User: The target is a DUF3168 domain-containing protein from Streptomyces, and the binder is a nanobody. What kind of target is this, and where does the nanobody sit?
The target sequence is: MPPVFPDVEAMVIDFLRDRLPNGVEFGTFVPHEYDGANPFVVVHRIGGFMNWPALDNATVEIEVWSDSREHGHDVAQLVVSELMGTRLTGQPFARVVVIAGLVYMVEDVTELSQWVSTYQISVRPERG
The starting nanobody is: EVQLVESGGGLVQAGGSLRLSCVASGIGANVDFMAWYRQPPGNERDWVATILRSLTMYADSVKGRFTVSRDNAKNTLYLQMNSLEPEDTATYYCWDVFKDIWGQGTLVTVSS

Predicted structure:
């Protein structure tokens, strides 16, 4: 049977949702009417490479959106802390490496705040 | 090392108010990143409120009635509960998000 790799974006979203407190929202894009009141974590796979058939090494960008630089930073620090493995039990990834630490941006049109970080996240196949 | 102790629960009539406290103690204790959850009798824990320093977020069922706050000098987290309803009856727990530590809980009973 050929290996099948999991959807890394979904996997990261589920991991973070289980570890971050309720109130923080997650997805692969912000809703079109997003106002920034509740922090929103966007997970994008932006690239990567495969070590076929053993590993999928995804390049994953995570954006923390909100209406406040300070609130966004606090949530973004939680995201970094969870992905870097402060709690080791139950984490599903073969490896997580920070490619770029937190960078602050302001979205041009909405002026909403963004804290962006980038990771290499390696996953094993679901069947293999 | 860090311990959380909730207090302030009790019996209150519907429409009444109650303030819960959660005291964090031990080396490295703080109340910067905290949440309140509750467990109604015979049910799973439900989210009530989250406080991440100055950011506060509430479950829809309690928004406008409950207020979370903290006193950093006392390492104490508070939950002010107003306009209580029988559906608010539960054991209330505080949770330290970074340390993944729960308190023992404090029982709130709201009579009709």
């Amino acid at each position: 049977m050929p290996p099948v790799f999991p959807d890394v974006e979904a996997m990261v979203i589920d991991f973070l949702r289980d570890r971050l407190p309720n109130g923080v929202e997650f997805g692969t894009f912000v809703p079109h009417e997003y106002d920034g009141a509740n922090p929103f974590v966007v997970v994008h796979r932006i690239g990567g490479f495969m070590n076929w058939p053993a590993l999928d090494n995804a390049t994953v960008e995570i954006e923390v959106w909100s209406d406040s630089r300070e609130h966004g930073h606090d949530v973004a620090q939680l995201v970094v802390s969870e992905l870097m493995g402060t709690r080791l039990t139950g984490q599903p990834f073969a490896r997580v490496v920070v490619i770029a630490g937190l960078v602050y941006m302001v979205e041009d049109v909405t002026e909403l705040s963004q804290w962006v970080s980038t990771y290499q996240i390696s996953v094993r196949p679901e069947r293999g | 090392e860090v311990q959380l102790v909730e207090s302030g629960g009790g019996l209150v009539q519907a429409g009444g108010s109650l303030r819960l406290s959660c005291v964090a103690s031990g080396i490295g204790a703080n109340v910067d990143f905290m949440a309140w959850y509750r467990q109604p009798p015979g049910n799973e824990r439900d989210w009530v409120a989250t406080i991440l320093r100055s950011l506060t977020m509430y479950a829809d069922s309690v928004k406008g009635r409950f207020t979370v706050s903290r006193d950093n000098a006392k390492n104490t987290l508070y939950l002010q509960m107003n306009s209580l309803e029988p559906e608010d009856t539960a054991t209330y727990y505080c949770w330290d998000v970074f340390k993944d530590i729960w308190g023992q809980g404090t029982l709130v009973t709201v009579s009709s």

Model: DUF marks a domain of unknown function, and the sequence may be one domain of a longer protein. Residue numbers simply count along each chain as shown. The site combines helical residues, including D74, L78 and S81, with loop residues such as P21, N22, G23, P39 and R87. It is therefore a mix of nonpolar patches and charged or polar groups.

In the starting model, the nanobody's CDR2 does much of the work. T50 meets the target's P21 and hydrogen-bonds to the backbone of N22, L52 touches L78, R53 forms a salt bridge with D74, S54 hydrogen-bonds to H71, L55 rests against P39 and H71, and M57 meets G23. From CDR3, W95 and V97 reach P21, V97 and F98 reach L78, and D100 pairs with R87. F33 in CDR1 and the framework residues Y37 and W47 complete the contact.

All structures and effects discussed here come from a structure prediction model; no experiment has confirmed them.

User: Start with L55 in CDR2. What does the variant L55R do?

Model: It is predicted to bind much more weakly, so the template is unchanged. L55 lies against the target's P39 and H71. With R55 the model finds no dependable placement, so there are no new contacts to read. A likely factor is the swap of a nonpolar side chain for a charged one beside a proline.

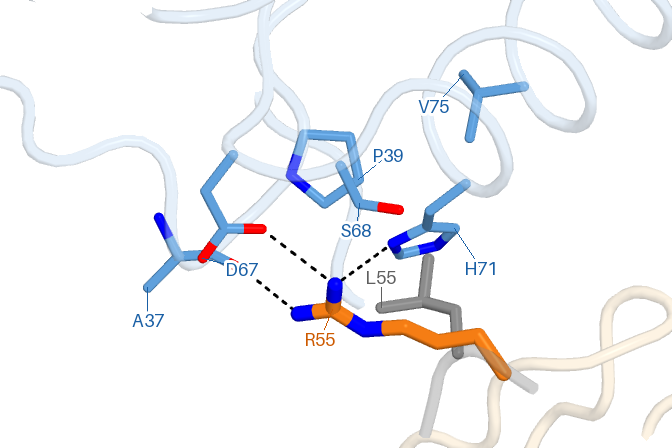
L55R in close-up, with the old side chain gray, the new one orange and the target's P39, H71 and neighboring residues blue. Only one of the repeated predictions is pictured each time, with dashes for its possible hydrogen bonds; a bond that most other predictions lack is treated as absent in the text.

User: Next door is R53, also in CDR2. What about R53L?

Model: Predicted affinity decreases sharply, and the template stays as it is. R53 contacts the target's D74 and forms a salt bridge with it. Leucine has no charge to keep that bridge, but the pose of this variant is too uncertain to show what replaces it. The contacts alone don't explain so large a drop.

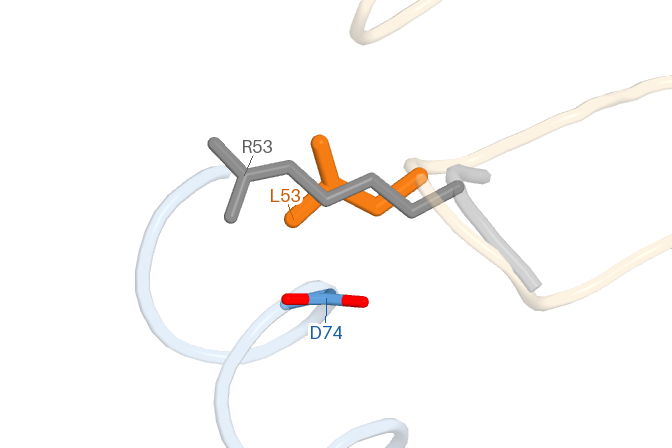
R53L in close-up, beside the target's D74.

User: And R53Y, which puts an aromatic ring with a hydroxyl group at the same place?

Model: This variant, too, is predicted to bind much more weakly, and the template is kept. Tyrosine also gives up the salt bridge with the target's D74. Its own contacts can't be trusted, because the model doesn't commit to a binding position, so the cause remains open.

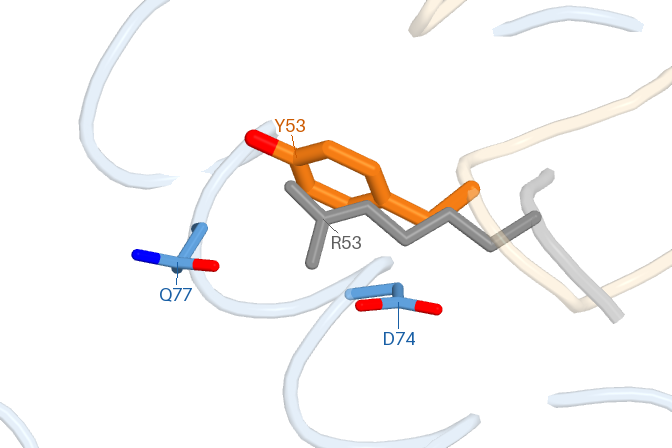
R53Y in close-up, with the target's D74 and Q77.

User: T50 is at the start of CDR2. How does T50M fare?

Model: Much weaker binding is predicted, so the template doesn't change. T50 touches the target's P21 and its side chain hydrogen-bonds to the backbone of N22. Methionine is larger and its side chain lacks the hydroxyl group, which may be why the arrangement isn't kept. No reliable pose emerges for M50.

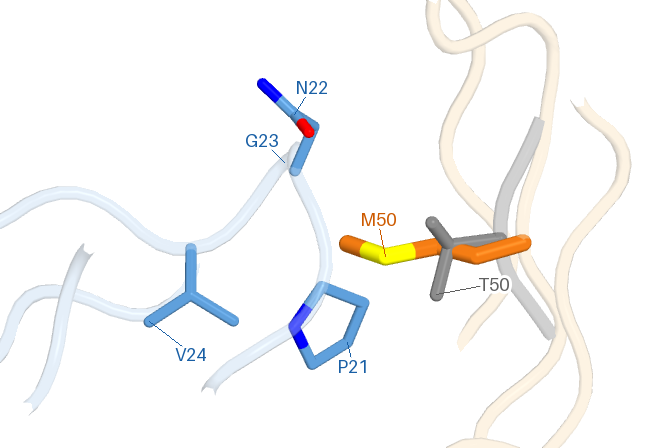
T50M laid onto the earlier design's pose, with the target's P21, N22, G23 and V24.

User: At the far end of CDR2 is M57. What happens with M57I?

Model: The variant is predicted to bind more tightly, and it becomes the new template. M57 contacts the target's G23; I57 keeps that contact and also reaches P39. Elsewhere, the nanobody's Y37 gains contact with N22 and a hydrogen bond to its backbone. A compact, branched nonpolar side chain seems to suit this spot.

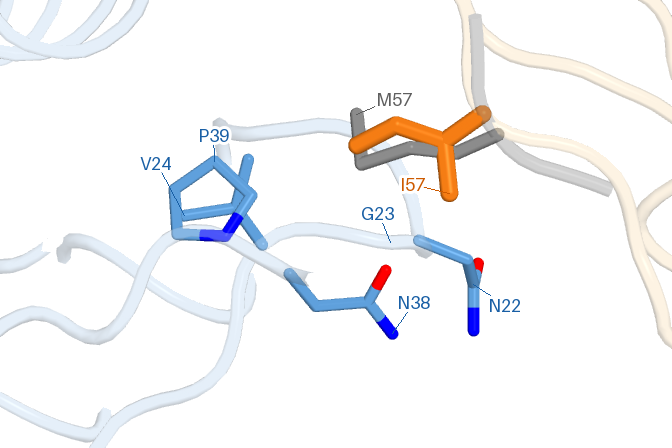
M57I in close-up, with the target's N22, G23, V24, N38 and P39.

User: With I57 in the template, what does L52G do in CDR2?

Model: Predicted affinity falls by a large margin, and the I57 template stands. L52 makes only loose contact here, near the target's P21, V24, D74, V75 and L78. Glycine has no side chain to offer these residues, and that loss of nonpolar surface may matter. The model gives no trustworthy position for the variant.

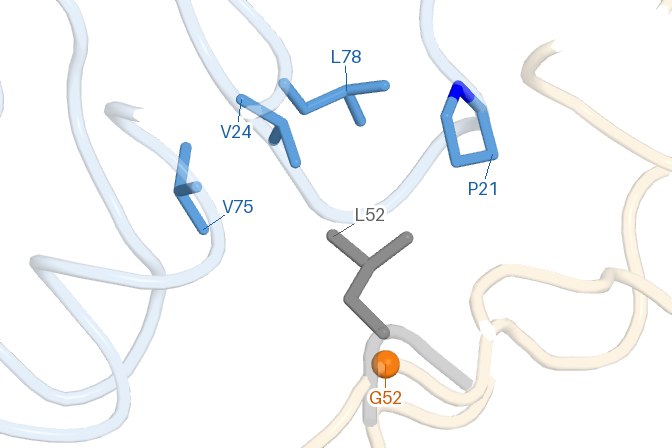
L52G laid onto the earlier design's pose, with the target's P21, V24, V75 and L78.

User: Back to L55. Is L55Q, which is polar but uncharged, any different from arginine?

Model: Not in outcome: it is predicted to bind much more weakly, and the template remains. L55 still lies against the target's P39 and H71, while Q55 yields no settled pose. Polarity may itself be a poor fit here, since glutamine carries no charge.

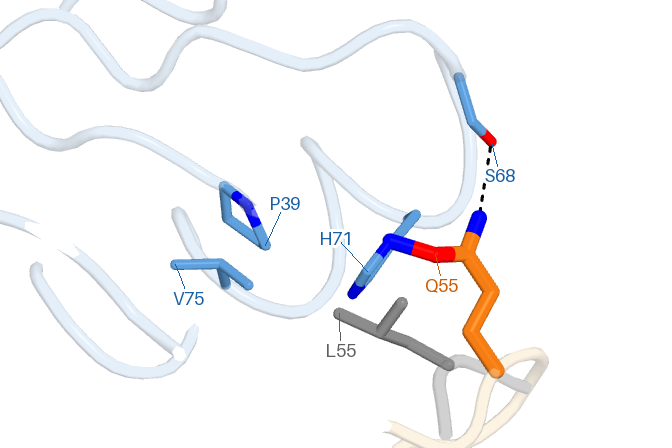
L55Q in close-up, with the target's P39, S68, H71 and V75.

User: Moving to CDR3, what does W95Y do?

Model: It weakens predicted binding greatly, so the template is retained. W95 covers the target's L20 and P21. Tyrosine is aromatic too, but smaller and more polar, so it may cover these nonpolar residues less well. Its actual contacts are unknown, as the predicted placement is unreliable.

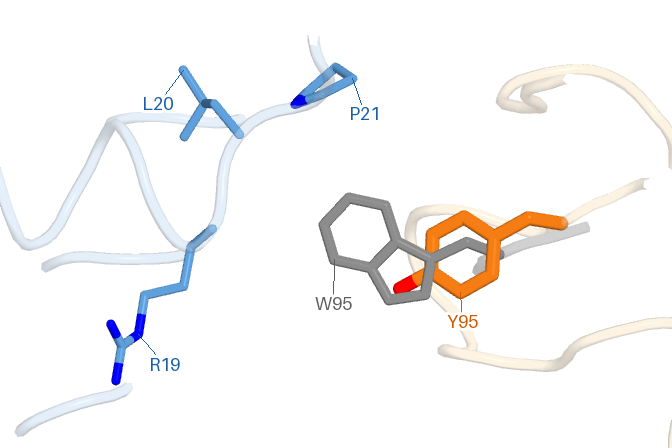
W95Y in close-up, with the target's R19, L20 and P21.

User: Does L55R behave differently now that the template carries I57?

Model: No, much weaker binding is predicted again, and the template holds. L55's contacts with the target's P39 and H71 are the same as before M57I, and R55 once more lacks a convincing pose. The earlier inference still fits: a charged side chain is a poor replacement for a nonpolar one here.

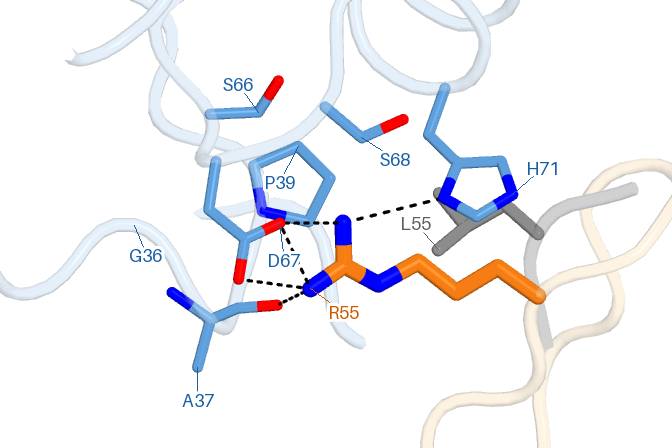
L55R in the I57 template, with the target's P39, H71 and surrounding residues.

User: What about a small polar residue there, L55S?

Model: Predicted affinity again decreases greatly, leaving the template in place. Serine is both smaller and more polar than leucine, so it probably offers less nonpolar surface to the target's P39 and H71. As with the other L55 variants, the model can't place it with assurance.

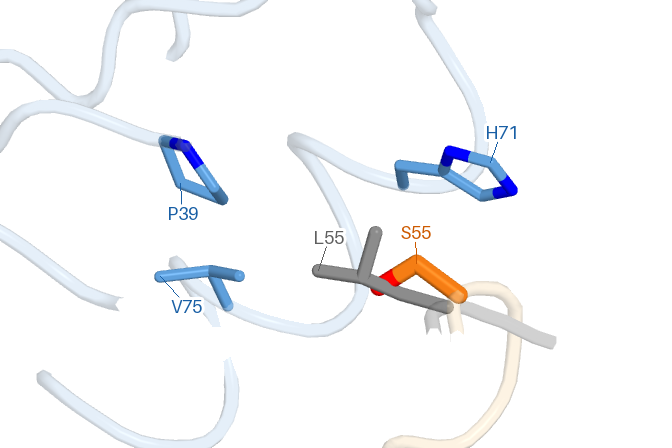
L55S laid onto the earlier design's pose, with the target's P39, H71 and V75.

User: D100 is in CDR3 and pairs with an arginine. What does D100Q do?

Model: Predicted affinity is about the same, so D100 stays in the template. D100 contacts the target's R87 and forms a salt bridge with it. Q100 leaves R87 and instead touches R19, with a hydrogen bond to its backbone, while the nanobody's Y37 loses its contact with N22. The new polar contact may offset the lost salt bridge.

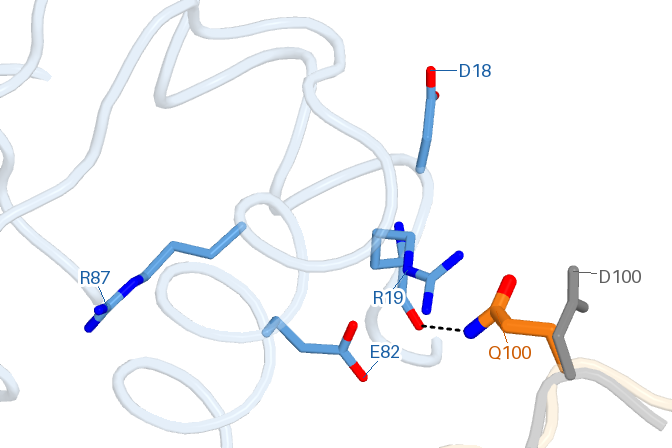
D100Q in close-up, with the target's D18, R19, E82 and R87.

User: Also in CDR3, what does F98R do?

Model: The variant is predicted to bind more tightly and becomes the new template, now carrying I57 and R98. F98 touches the target's L78 and S81. R98 still lies against L78 and adds a hydrogen bond to S81. Arginine's long chain can meet a nonpolar residue while its charged end meets a polar one, which may be the advantage.

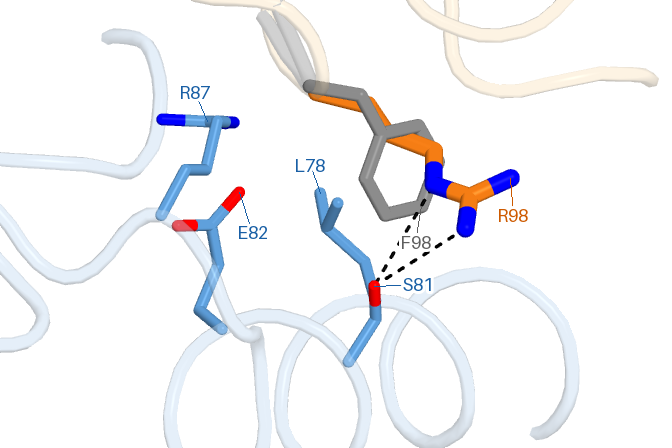
F98R in close-up, with the target's L78, S81, E82 and R87.

User: Could L52K, another long, positively charged side chain, work in CDR2?

Model: It is predicted to bind much more weakly, and the template is unaltered. L52 contacts the target's L78. Lysine places a charge where a nonpolar side chain sits, a plausible reason for the drop even with the acidic D74 nearby. The variant's pose is too doubtful to reveal any new contacts.

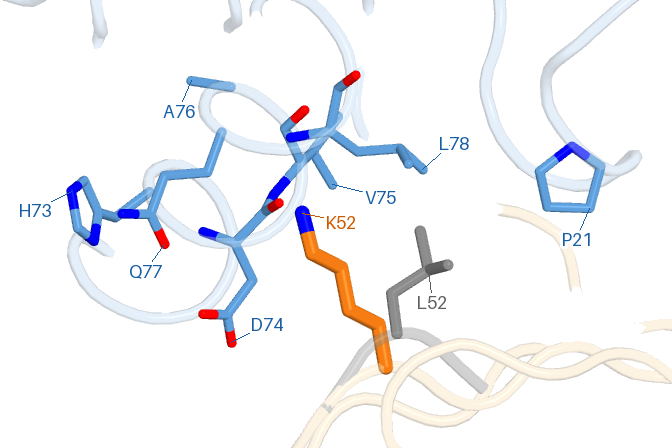
L52K laid onto the earlier design's pose, with the target's D74, L78 and nearby helix residues.

User: What if D100 is cut back to alanine, as D100A?

Model: Predicted affinity decreases, though not drastically, so D100 remains. In this template D100 touches the target's R87. A100 has no lasting contact with the target, and its short, nonpolar side chain can't replace aspartate's charge. Losing that interaction is a reasonable explanation.

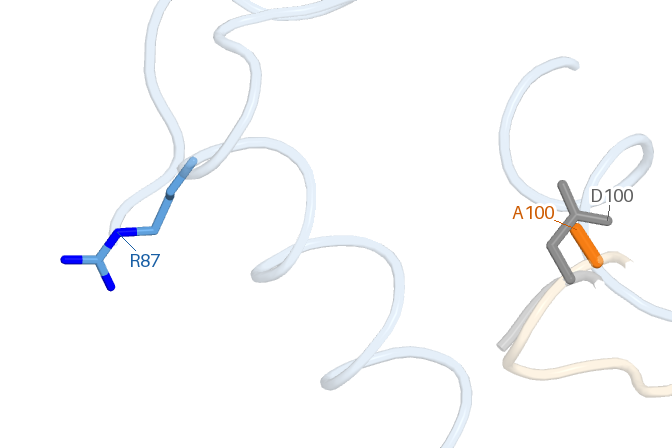
D100A in close-up, beside the target's R87.

User: T50S keeps a hydroxyl group at position 50. Is that enough?

Model: Not according to the model: the variant is predicted to bind more weakly, and the template keeps T50. Both residues touch the target's P21 and hydrogen-bond to the backbone of N22, so the listed contacts don't explain the decrease. Serine lacks threonine's methyl group, so a little lost nonpolar surface is one possibility.

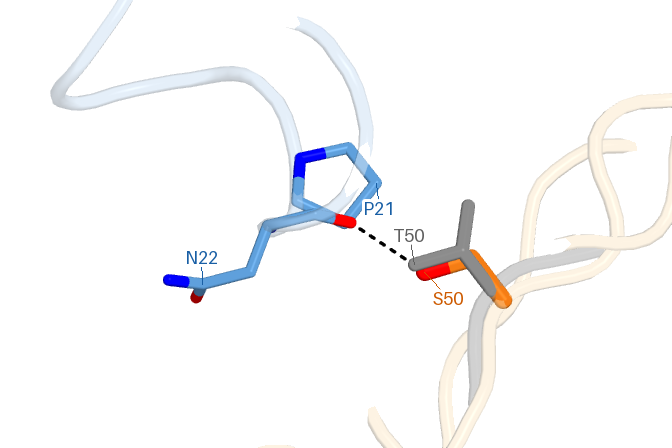
T50S in close-up, with the target's P21 and N22.

User: What does trimming I57 to valine, as I57V, do?

Model: Predicted affinity hardly moves, and the template keeps I57. Isoleucine contacts the target's G23 and P39; valine keeps only G23. Both are branched and nonpolar, which may matter more than the extra contact with P39.

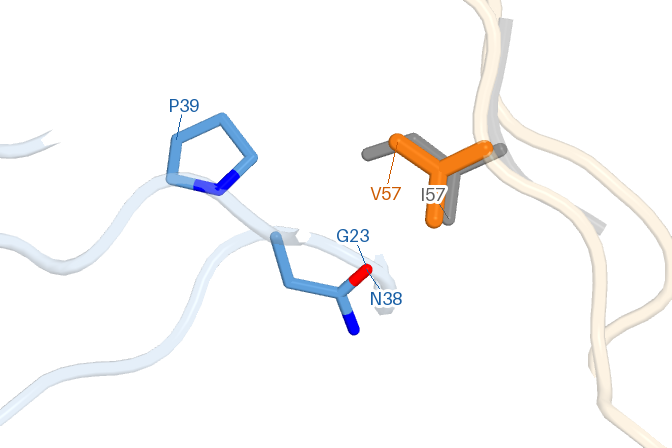
I57V in close-up, with the target's G23, N38 and P39.

User: And reversing the charge in CDR3 with D100R?

Model: Weaker binding is predicted, so the template still has D100. The contact with the target's R87 gives way to contact with R19 and hydrogen bonds to the backbones of D18 and R19. Y37 loses its hydrogen bond to the backbone of N22, and W95 its contact with L20. A positive charge near the target's arginines is a likely drawback.

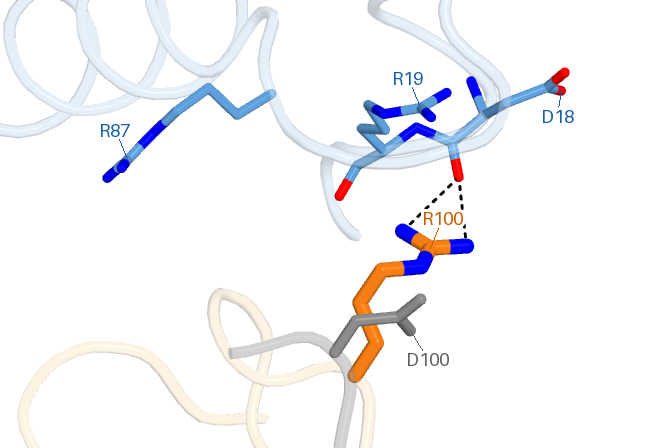
D100R in close-up, with the target's D18, R19 and R87.

User: Return to R53, now with I57 and R98 in the template. What does R53I do?

Model: It is predicted to bind more tightly and becomes the new template. R53 has a salt bridge with the target's D74 and a hydrogen bond to Q77. I53 gives up both, keeping only a hydrogen bond from its own backbone to D74. Meanwhile F33 and L52 gain contact with D74, and S54 gains a hydrogen bond to the backbone of E70. These neighboring gains may outweigh the lost charge pairing. R53L and R53Y were tried in an earlier template, so the comparison with them isn't clean.

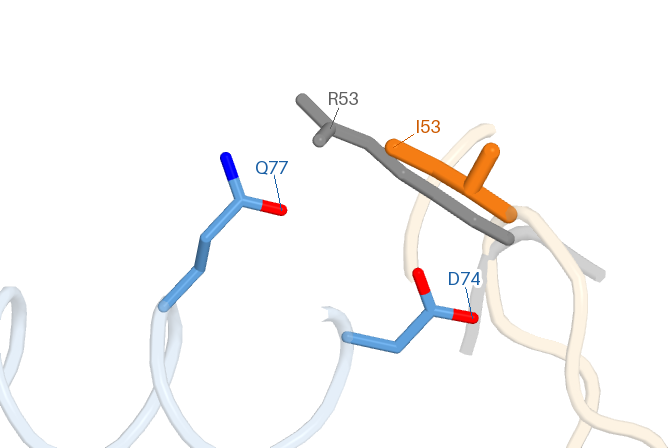
R53I in close-up, with the target's D74 and Q77.

User: In this template, what about D100E, which keeps the negative charge but lengthens the side chain?

Model: Predicted affinity drops steeply, and the template is unchanged. D100 forms a salt bridge with the target's R87, whereas E100 ends up close to E82, another negative charge. Repulsion between them is a plausible cause. Contacts are also lost between F33 and D74 and between W95 and L20, as is Y37's hydrogen bond to the backbone of N22.

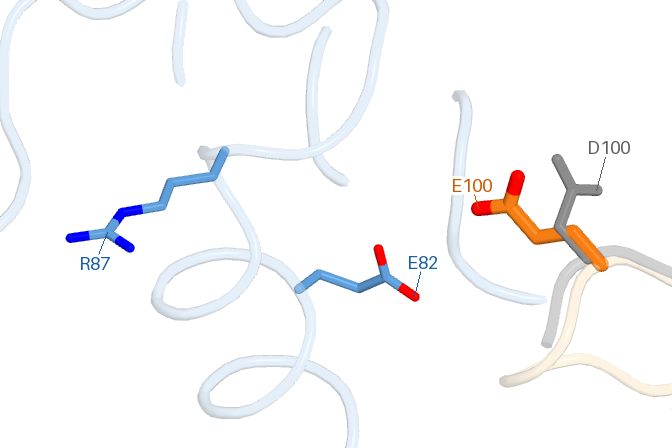
D100E in close-up, with the target's E82 and R87.

User: Which design is best overall, and what does it contain?

Model: It is the template carrying M57I/F98R/R53I, which is predicted to bind far more tightly than the starting nanobody.
Its sequence is: EVQLVESGGGLVQAGGSLRLSCVASGIGANVDFMAWYRQPPGNERDWVATILISLTIYADSVKGRFTVSRDNAKNTLYLQMNSLEPEDTATYYCWDVRKDIWGQGTLVTVSS

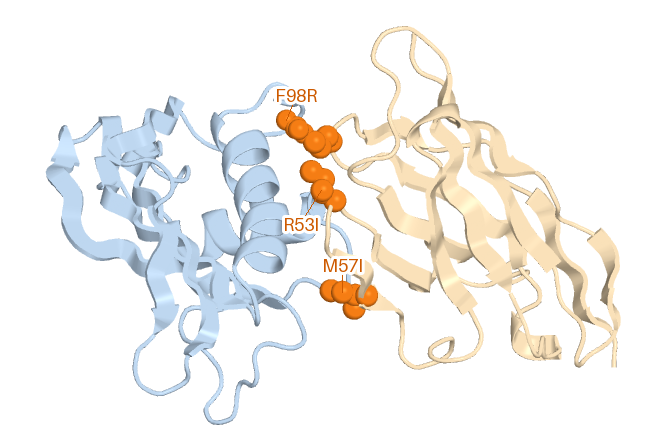
The whole final complex, with the target pale blue, the nanobody pale orange and the side chains that differ from the start shown as orange spheres.

User: So what does this target want from a binder?

Model: The predictions favor nonpolar side chains in the middle of CDR2. Leucine at 55 suits the target's P39 and H71, and arginine, glutamine and serine all fare much worse. Leucine at 52, near L78, is also worth keeping; neither glycine nor lysine replaces it. At 57, beside G23, a branched nonpolar residue is favored, with isoleucine and valine about equal.

Position 50 favors threonine, which pairs a small nonpolar surface for P21 with a hydrogen bond to N22's backbone. Serine is weaker and methionine much weaker. At 95, tryptophan is favored over tyrosine against L20 and P21.

Charge needs careful placement. Arginine at 98 is favored over phenylalanine near L78 and S81. At 100, aspartate facing R87 works well and glutamine does about equally well, but alanine and arginine are weaker, and glutamate, close to E82, is much weaker. A matching charge alone is not enough.

Position 53 calls for the most caution. Isoleucine improves on arginine once I57 and R98 are present, while leucine and tyrosine fail in the starting template; whether the side chain or the template makes that difference is unresolved. F33, Y37, W47, S54 and V97 also touch the target, but no variant tests them, so keeping them is the cautious choice.